# Mutating a Nanobody Against a DUF4440 Domain-Containing Protein

The target is a DUF4440 domain-containing protein from unclassified Hyphomicrobiales, and the binder is a nanobody. Residues are numbered sequentially along each chain as shown.

Target sequence: MERSLLDCATAEIVERHEFFVRWYTDPSPDGAEFARSETAFDAEFVMVTPDGDAHGHAQVIEFLRGARGSADAGFRIAIEAVEPLWQGEDAILVGYVEAQQRDGLSTRRRSSALFVRSEAAPQGVAWRHLQETWLDMKT

Starting binder sequence: DVQLQESGGGLVQAGGSLRLSCAASGSSLSFFSVGWWRQAPGKEREFVARIFYSGSIELADSVKGRFTISIDSAENTLALQMNRLKPEDTAVYYCFASFDYRYWGQGTQVTVSS

Structure prediction before any mutation:
Amino acid sequence: MERSLLDCATAEIVERHEFFVRWYTDPSPDGAEFARSETAFDAEFVMVTPDGDAHGHAQVIEFLRGARGSADAGFRIAIEAVEPLWQGEDAILVGYVEAQQRDGLSTRRRSSALFVRSEAAPQGVAWRHLQETWLDMKT
Amino acid sequence: DVQLQESGGGLVQAGGSLRLSCAASGSSLSFFSVGWWRQAPGKEREFVARIFYSGSIELADSVKGRFTISIDSAENTLALQMNRLKPEDTAVYYCFASFDYRYWGQGTQVTVSS
Repeated sequence: MERSLLDCATAEIVERHEFFVRWYTDPSPDGAEFARSETAFDAEFVMVTPDGDAHGHAQVIEFLRGARGSADAGFRIAIEAVEPLWQGEDAILVGYVEAQQRDGLSTRRRSSALFVRSEAAPQGVAWRHLQETWLDMKT
Repeated sequence: DVQLQESGGGLVQAGGSLRLSCAASGSSLSFFSVGWWRQAPGKEREFVARIFYSGSIELADSVKGRFTISIDSAENTLALQMNRLKPEDTAVYYCFASFDYRYWGQGTQVTVSS
């Protein structure tokens, strides 16, 4: 029984952010887990950060690789309000809110993510495009 | 994780110049967009200048033509050259770096006397 694109994307959003928390807070993480997470991102992936910078696949992967063990032990991510925004045959656009606690500060962002069907990806969909906007920020 | 330390603040006469520097450690500034914000007493922190990851530069209208922002990737430092300073430029100046999270320095005081 094939899972819906929404179920795949929702699971990918949650699992990937759980991985980010483990990766950022663990000084000796499982290298196989990082390699599996790399397959979650489409080769043409672009991330537009909350402050407006666009980064391609290679830059995002290189940043993540260097982020190992770099966050405080209190770093947490909660995913909220996952909703489908548009769905095609082999792609889905999903909106969600990401709440973080990091360095004793709380932040929130609204994210829009385009996923494409991918057999190689851990949840059957790959991140193709991510755009994020700060919530509760003046600029 | 990147740590930022500003330097070069001080007291300067109106019309004078000052160069701020921001030394980064823990990560290369090349991963980030980087810039400067400032906060005057009793006011909210306001944007001054930014170099986007793309290399594009944005300056606040109040400092265009007077301030120049630059990055030295080899030294992992960010600079703000401030010319024709005015008393209204008096503030604590904060270096920032941003990817999907904002990192701030502790600030350096700039005071412009008439």

Structures and outcomes alike come from a structure prediction model, not from measurement, and may not reflect real binding.

## Trial 1: F31->S + F32->V

Both mutations fall in CDR1 of the binder. In the starting design, F31 lies against the target's E62 and F63, and its neighbor F32 also meets F63. The mutations replace two large aromatic side chains with a small polar one and a small greasy one.

If the binder is given F31->S + F32->V, it will likely bind the target worse. In the model, S31 keeps only a hydrogen bond from its backbone to the target's Q59, and V32 has slight contact with the same residue. Neither reaches F63 any longer, so lost hydrophobic contact is a plausible reason. The starting design remains the best design so far.

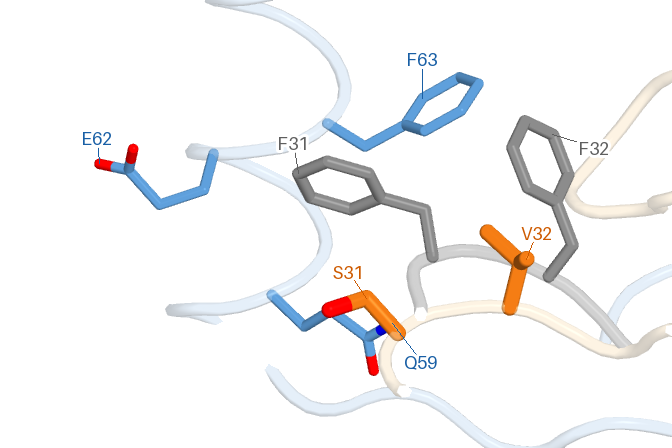
Close-up of F31->S + F32->V near the target's Q59, E62 and F63, with the old side chains in gray, the new ones in orange and the target's residues in blue. Only one of the repeated predictions is pictured each time, with dashes for its possible hydrogen bonds; the discussion ignores those that don't recur across predictions.

## Trial 2: F32->H + Y53->F

F32 in CDR1 rests on the target's F63. Y53, in CDR2, touches the target's D53, H55 and Q59, and its backbone hydrogen-bonds to D53. One mutation swaps a greasy ring for a more polar one; the other removes only a hydroxyl group.

Against the target, F32->H + Y53->F makes for a far worse binder, by prediction. F53 keeps every contact listed for Y53, while H32 has only a faint touch on F63. Histidine's polarity may suit that greasy neighbor poorly, but the contacts alone do not account for so large a drop, and the two mutations were not separated. Neither is carried forward.

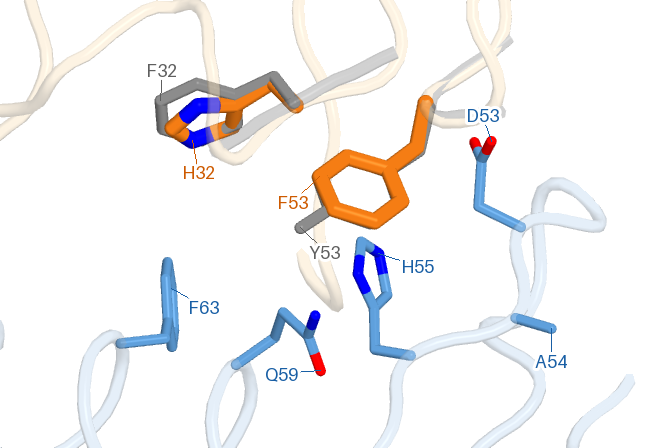
Close-up of Y53->F + F32->H beside the target's D53, H55, Q59 and F63.

## Trial 3: Y101->H + R102->D

Both residues belong to CDR3. The binder's Y101 sits against the target's R102 and hydrogen-bonds to D103. The binder's R102 forms a salt bridge with the target's D51 and also contacts W134 and M137. The mutations shrink the first ring and reverse the charge at the second position.

Mutant: Y101->H + R102->D; predicted classification: strongly affinity-reducing. The model does not settle on a reliable placement for this variant, so its new contacts cannot be read. Charge offers a likely reason: an aspartate at 102 would repel the target's D51 where arginine attracts it. The best design so far is still the starting one.

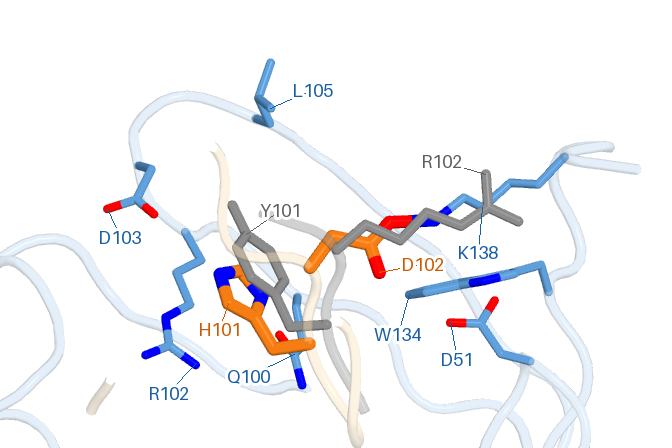
Close-up of R102->D + Y101->H near the target's D51, R102, D103 and W134.

## Trial 4: S33->L + Y101->W

S33, in CDR1, hydrogen-bonds to the target's D53. Y101, in CDR3, still has its contacts with the target's R102 and D103. Here a small polar residue becomes a larger greasy one, and one aromatic residue becomes a bigger one.

If the binder is given S33->L + Y101->W, it will likely bind the target better. L33 now lies against the target's D51 and D53, with its backbone hydrogen-bonding to D53. W101 covers the target's R102, L105 and T107. Nearby, the binder's D100 gains contacts with Y24 and F63, while R50 loses its contacts with D51. The larger side chains probably bury more surface, though the pair cannot be split. Both mutations are carried forward in the new best design so far.

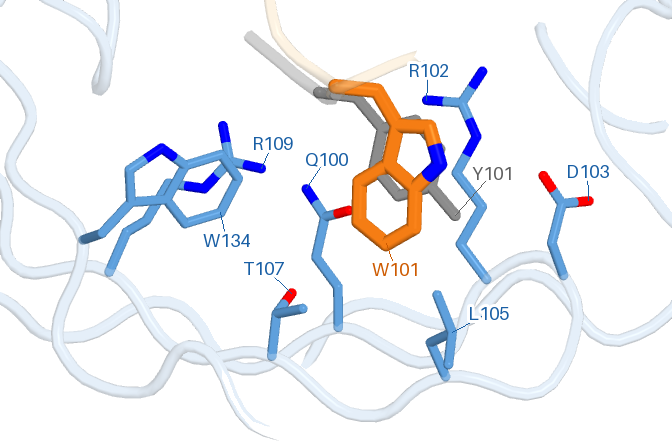
Close-up of Y101->W near the target's R102, D103, L105 and T107.

## Trial 5: F52->Y + R102->L

F52, in CDR2, touches the target's D53. The binder's R102 holds its salt bridge to D51 and its contacts with W134 and M137. The first mutation adds a hydroxyl group; the second removes a positive charge but keeps a greasy side chain.

Against the target, F52->Y + R102->L is expected to make for a far worse binder. Y52 still touches D53. L102 reaches W134 and T139 but no longer D51. The likely reason is the lost salt bridge, which a leucine cannot replace. The design from trial 4 stays the best so far.

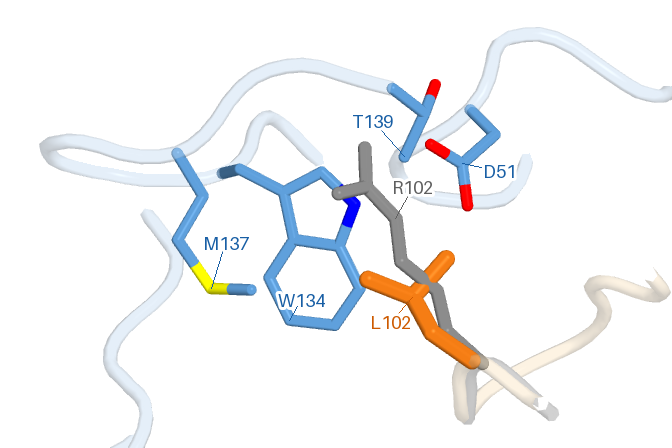
Close-up of R102->L near the target's D51, W134, M137 and T139.

## Trial 6: D100->G + R102->F

D100, in CDR3, hydrogen-bonds to the target's Y24, touches F63, forms a salt bridge with the target's R102 and makes a backbone hydrogen bond to R109. The binder's R102 engages D51, W134 and M137 as before. These mutations remove both charged side chains.

Mutant: D100->G + R102->F; classification: affinity-reducing by a wide margin, as predicted. The modelled binder moves to a different place on the target, where F102 meets V14, H17, E18, I77 and I79, and G100 bonds backbone to backbone with I79. Losing two charged anchors may be what frees it from the original site. Neither mutation is kept.

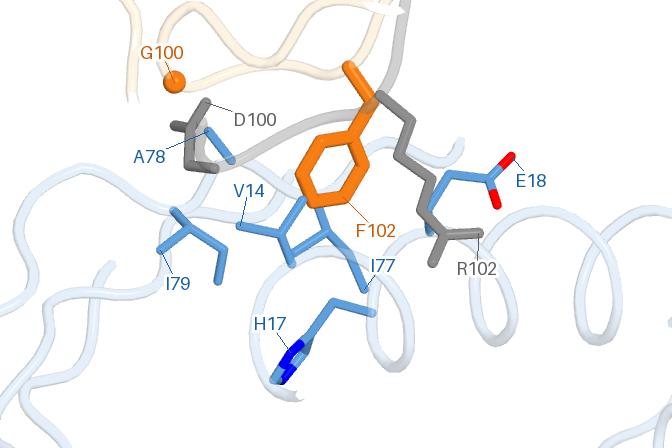
Close-up of R102->F + D100->G near the target's V14, H17, E18, I77 and I79, with the old binder laid onto the new pose.

## Trial 7: F31->L + D100->E

F31 now touches only the target's E62. D100 has the contacts with Y24, F63, R102 and R109 described in trial 6. One mutation trades an aromatic side chain for a leucine; the other lengthens an acidic side chain while keeping its charge.

If the binder is given F31->L + D100->E, it will likely bind the target better. L31 reaches Q59, E62 and F63. E100 forms a salt bridge with the target's R109, hydrogen-bonds to Q100 and stays against F63, although it also sits near the like-charged E98 and E132. The longer acid probably reaches R109 more easily. The two effects remain entangled, and both mutations enter the new best design so far.

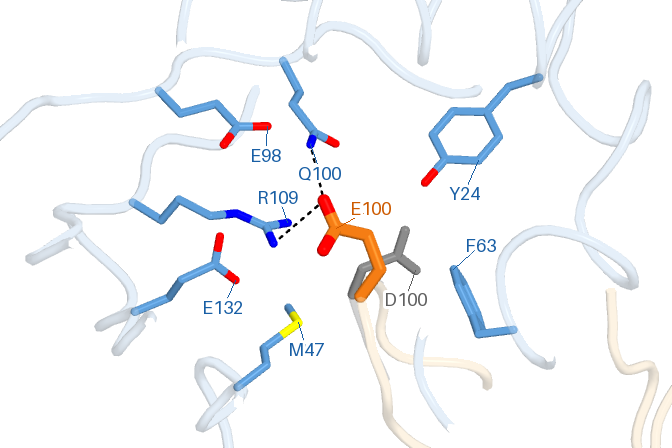
Close-up of D100->E near the target's F63, E98, Q100, R109 and E132.

## Trial 8: F96->V + E100->M

F96, early in CDR3, has only marginal contact with the target's D51. E100 carries the salt bridge to R109, the hydrogen bond to Q100 and the contact with F63. The mutations trim a greasy side chain and replace an acid with an uncharged one of similar length.

Against the target, F96->V + E100->M makes for an essentially unchanged binder, by prediction. V96 has no steady contact. M100 loses the salt bridge but touches M47 and F63 and keeps its backbone hydrogen bond to R109. Relief from the nearby E98 and E132 may offset the lost attraction. The design from trial 7 remains the best so far.

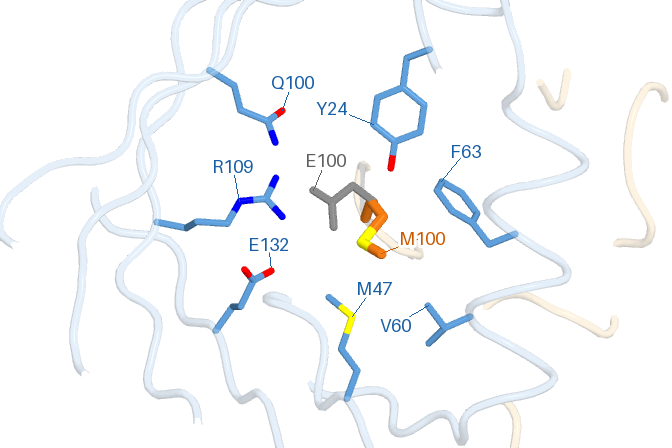
Close-up of E100->M near the target's M47, F63, Q100, R109 and E132.

## Trial 9: L33->I + Y103->T

L33 contacts the target's D51 and D53 and has a backbone hydrogen bond to D53. Y103, late in CDR3, only grazes the target's F63 and R102. The first mutation changes the shape of a greasy side chain, and the second exchanges a ring for a small polar group.

Mutant: L33->I + Y103->T; predicted classification: strongly affinity-reducing. No dependable binding arrangement emerges, so there are no new contacts to interpret. Isoleucine is as greasy as leucine, so hydrophobicity alone does not explain the result. Neither mutation is adopted.

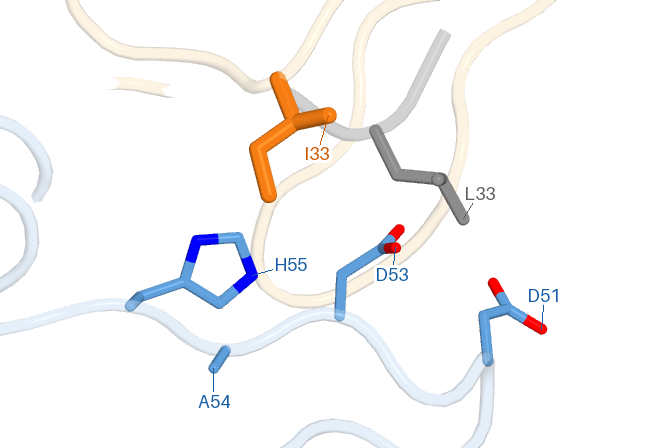
Close-up of L33->I near the target's D51 and D53.

## Trial 10: R102->Y + Y103->M

The binder's R102 again pairs with D51 and touches W134 and M137, while Y103 has its light contact with F63 and the target's R102. The mutations put an uncharged ring at 102 and a flexible greasy chain at 103.

If the binder is given R102->Y + Y103->M, it will likely bind the target worse. Y102 still hydrogen-bonds to D51 but loses W134 and M137, and M103 has no lasting contact. Nearby, S98 also lets go of D51. A hydrogen bond is probably a weaker substitute for the salt bridge. The trial 7 design stays in place.

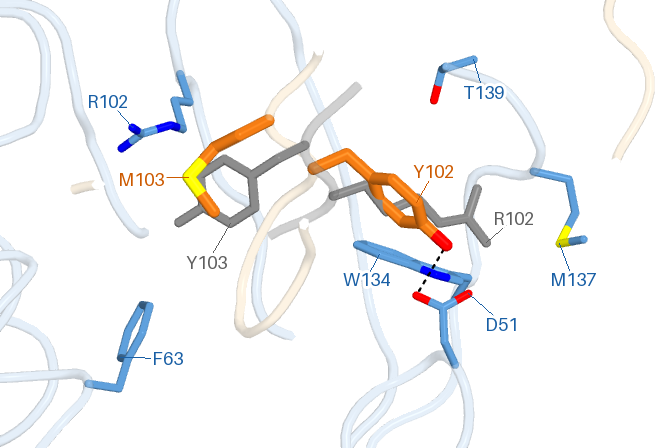
Close-up of R102->Y + Y103->M near the target's D51, F63, R102, W134 and M137.

## Trial 11: S27->Y + Y103->L

S27, at the start of CDR1, scarcely meets the target's G66. Y103 has the same light contacts as before. This time the ring arrives at 27 and leaves 103.

Against the target, S27->Y + Y103->L is predicted to make for a worse binder. Yet Y27 gains contacts: its side chain hydrogen-bonds to the backbone of F63, G66 and A67 and lies against F63 and G66. L103 only brushes the target's R102. Elsewhere, D1 loses its bond with G66 and E100 its bond with Q100. The contacts do not clearly explain the outcome, and the best design so far is unchanged.

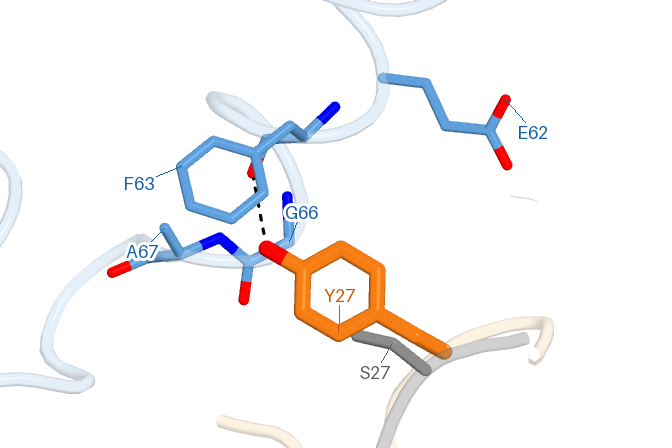
Close-up of S27->Y near the target's F63, G66 and A67.

## Trial 12: L33->M + F99->Y

L33 holds its place by D51 and D53. F99, in CDR3, sits among the target's H55, V60 and F63. The mutations make one greasy side chain more flexible and add a hydroxyl group to the other.

Mutant: L33->M + F99->Y; classification: expected to be strongly affinity-reducing. M33 repeats all of L33's contacts. Y99 keeps H55 and F63, loses V60 and gains M47 and T49. The added hydroxyl may be unwelcome in largely greasy surroundings, but the contacts explain little of so large a drop. Neither mutation is carried forward.

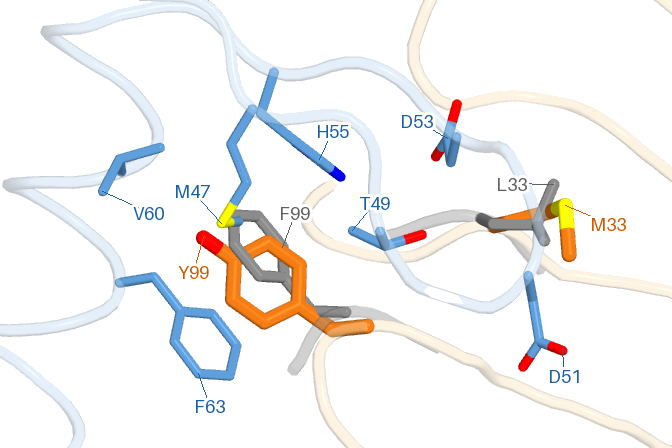
Close-up of F99->Y + L33->M near the target's D51, D53, H55, V60 and F63.

## Trial 13: S27->M + L29->I

S27 again has its slight contact with G66, and L29, also in CDR1, has no steady contact with the target. One mutation puts a long greasy side chain in place of a small polar one; the other makes a subtle change of shape.

If the binder is given S27->M + L29->I, it will likely bind the target better. M27 settles against F63 and G66, while I29 still has no steady contact. Added hydrophobic contact with F63 is a reasonable explanation, though any indirect effect of I29 cannot be excluded. Both mutations join the new best design so far.

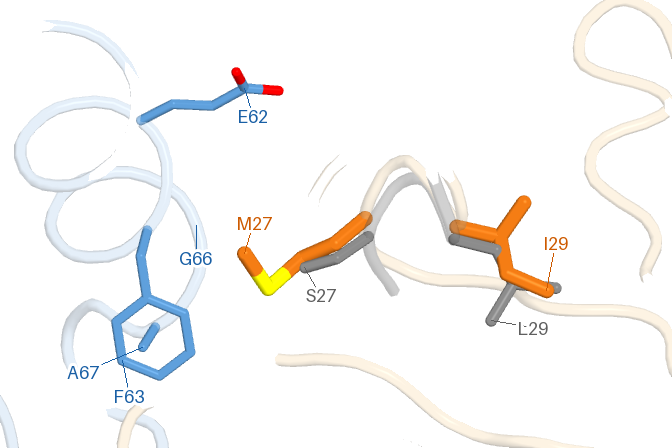
Close-up of S27->M + L29->I near the target's F63 and G66.

## Trial 14: S98->Y + F99->Y

S98, in CDR3, hydrogen-bonds to the target's D51 and lies against it. F99 contacts H55, V60 and F63. Tyrosine replaces both, adding much bulk at 98 and a hydroxyl group at 99.

Against the target, S98->Y + F99->Y makes for a far worse binder, by prediction. The model finds no trustworthy placement, leaving no contacts to compare. Tyrosine may simply be too large for the space serine occupies beside D51. The design from trial 13 is retained.

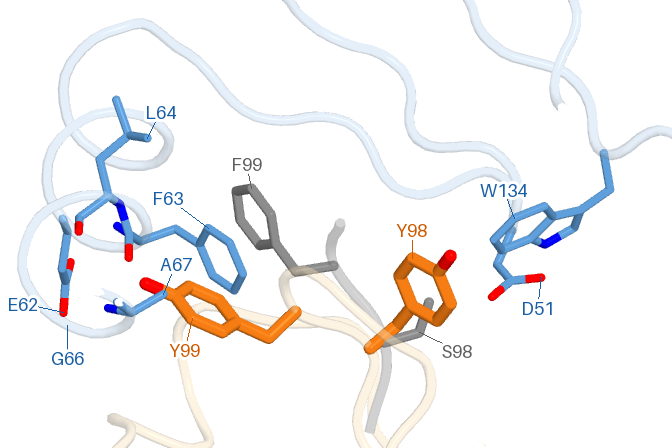
Close-up of F99->Y + S98->Y near the target's D51 and F63, with the variant laid onto the earlier design's pose.

## Trial 15: F99->V + W101->E

F99 has the same three contacts, with H55, V60 and F63. W101 touches the target's Y24, F63, F75 and R102 and hydrogen-bonds to Q100. The mutations shorten one greasy side chain and turn a large aromatic one into an acid.

Mutant: F99->V + W101->E; predicted classification: strongly affinity-reducing. V99 keeps only F63, and E101 keeps only the target's R102. Lost aromatic surface is the likely reason, and a negative charge opposite R102 does not make up for it here. Neither mutation is kept.

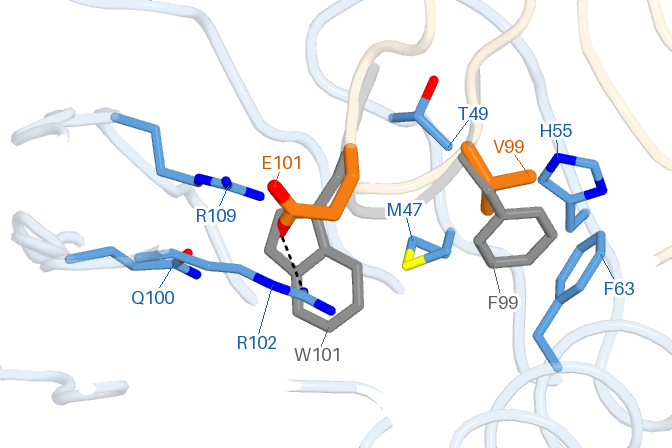
Close-up of W101->E + F99->V near the target's H55, F63, Q100 and R102.

## The best design overall

The best design is the one from trial 13. It combines S27->M, L29->I, F31->L, S33->L, D100->E and Y101->W, and is predicted to bind far better than the starting design.

Final binder sequence: DVQLQESGGGLVQAGGSLRLSCAASGMSISLFLVGWWRQAPGKEREFVARIFYSGSIELADSVKGRFTISIDSAENTLALQMNRLKPEDTAVYYCFASFEWRYWGQGTQVTVSS

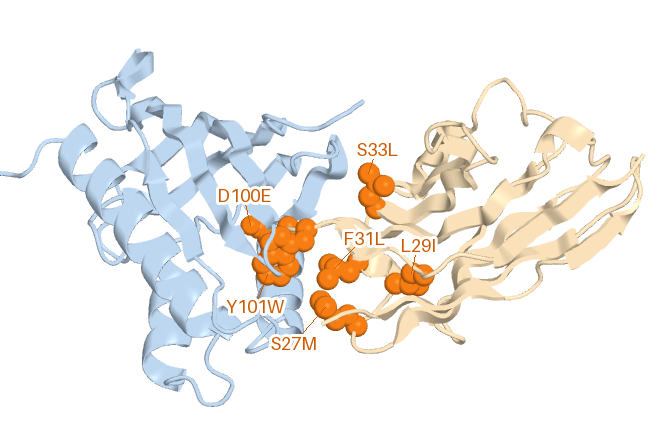
The whole final complex, with the target in pale blue, the binder in pale orange and the side chains that differ from the start shown as orange spheres.

## What this target wants from a binder

The predictions favor a binder that answers two features of the target: the acidic pair D51 and D53, and the greasy surface around F63.

For the acidic pair, position 102 favors arginine. Aspartate, leucine, phenylalanine and tyrosine all accompany predicted losses, though always beside a second mutation. Position 98 favors a small serine touching D51. At 33, leucine appears in a predicted gain, while isoleucine and methionine appear in large losses, so being greasy is not enough.

Around F63, the predictions favor phenylalanine at 32 and 99, leucine at 31 and methionine at 27. Tyrosine at 27 gains contacts without a predicted benefit, so contacts alone are an imperfect guide. Position 101 favors tryptophan over tyrosine, with histidine and glutamate both in strongly weakened pairs. Position 100 accepts glutamate, near R109, or methionine about equally well.

What to avoid, on these predictions, is an acid facing D51, small or polar replacements for the rings at 32 and 99, and bulk at 98. Since every trial joins two mutations, each lesson about a single position remains tentative.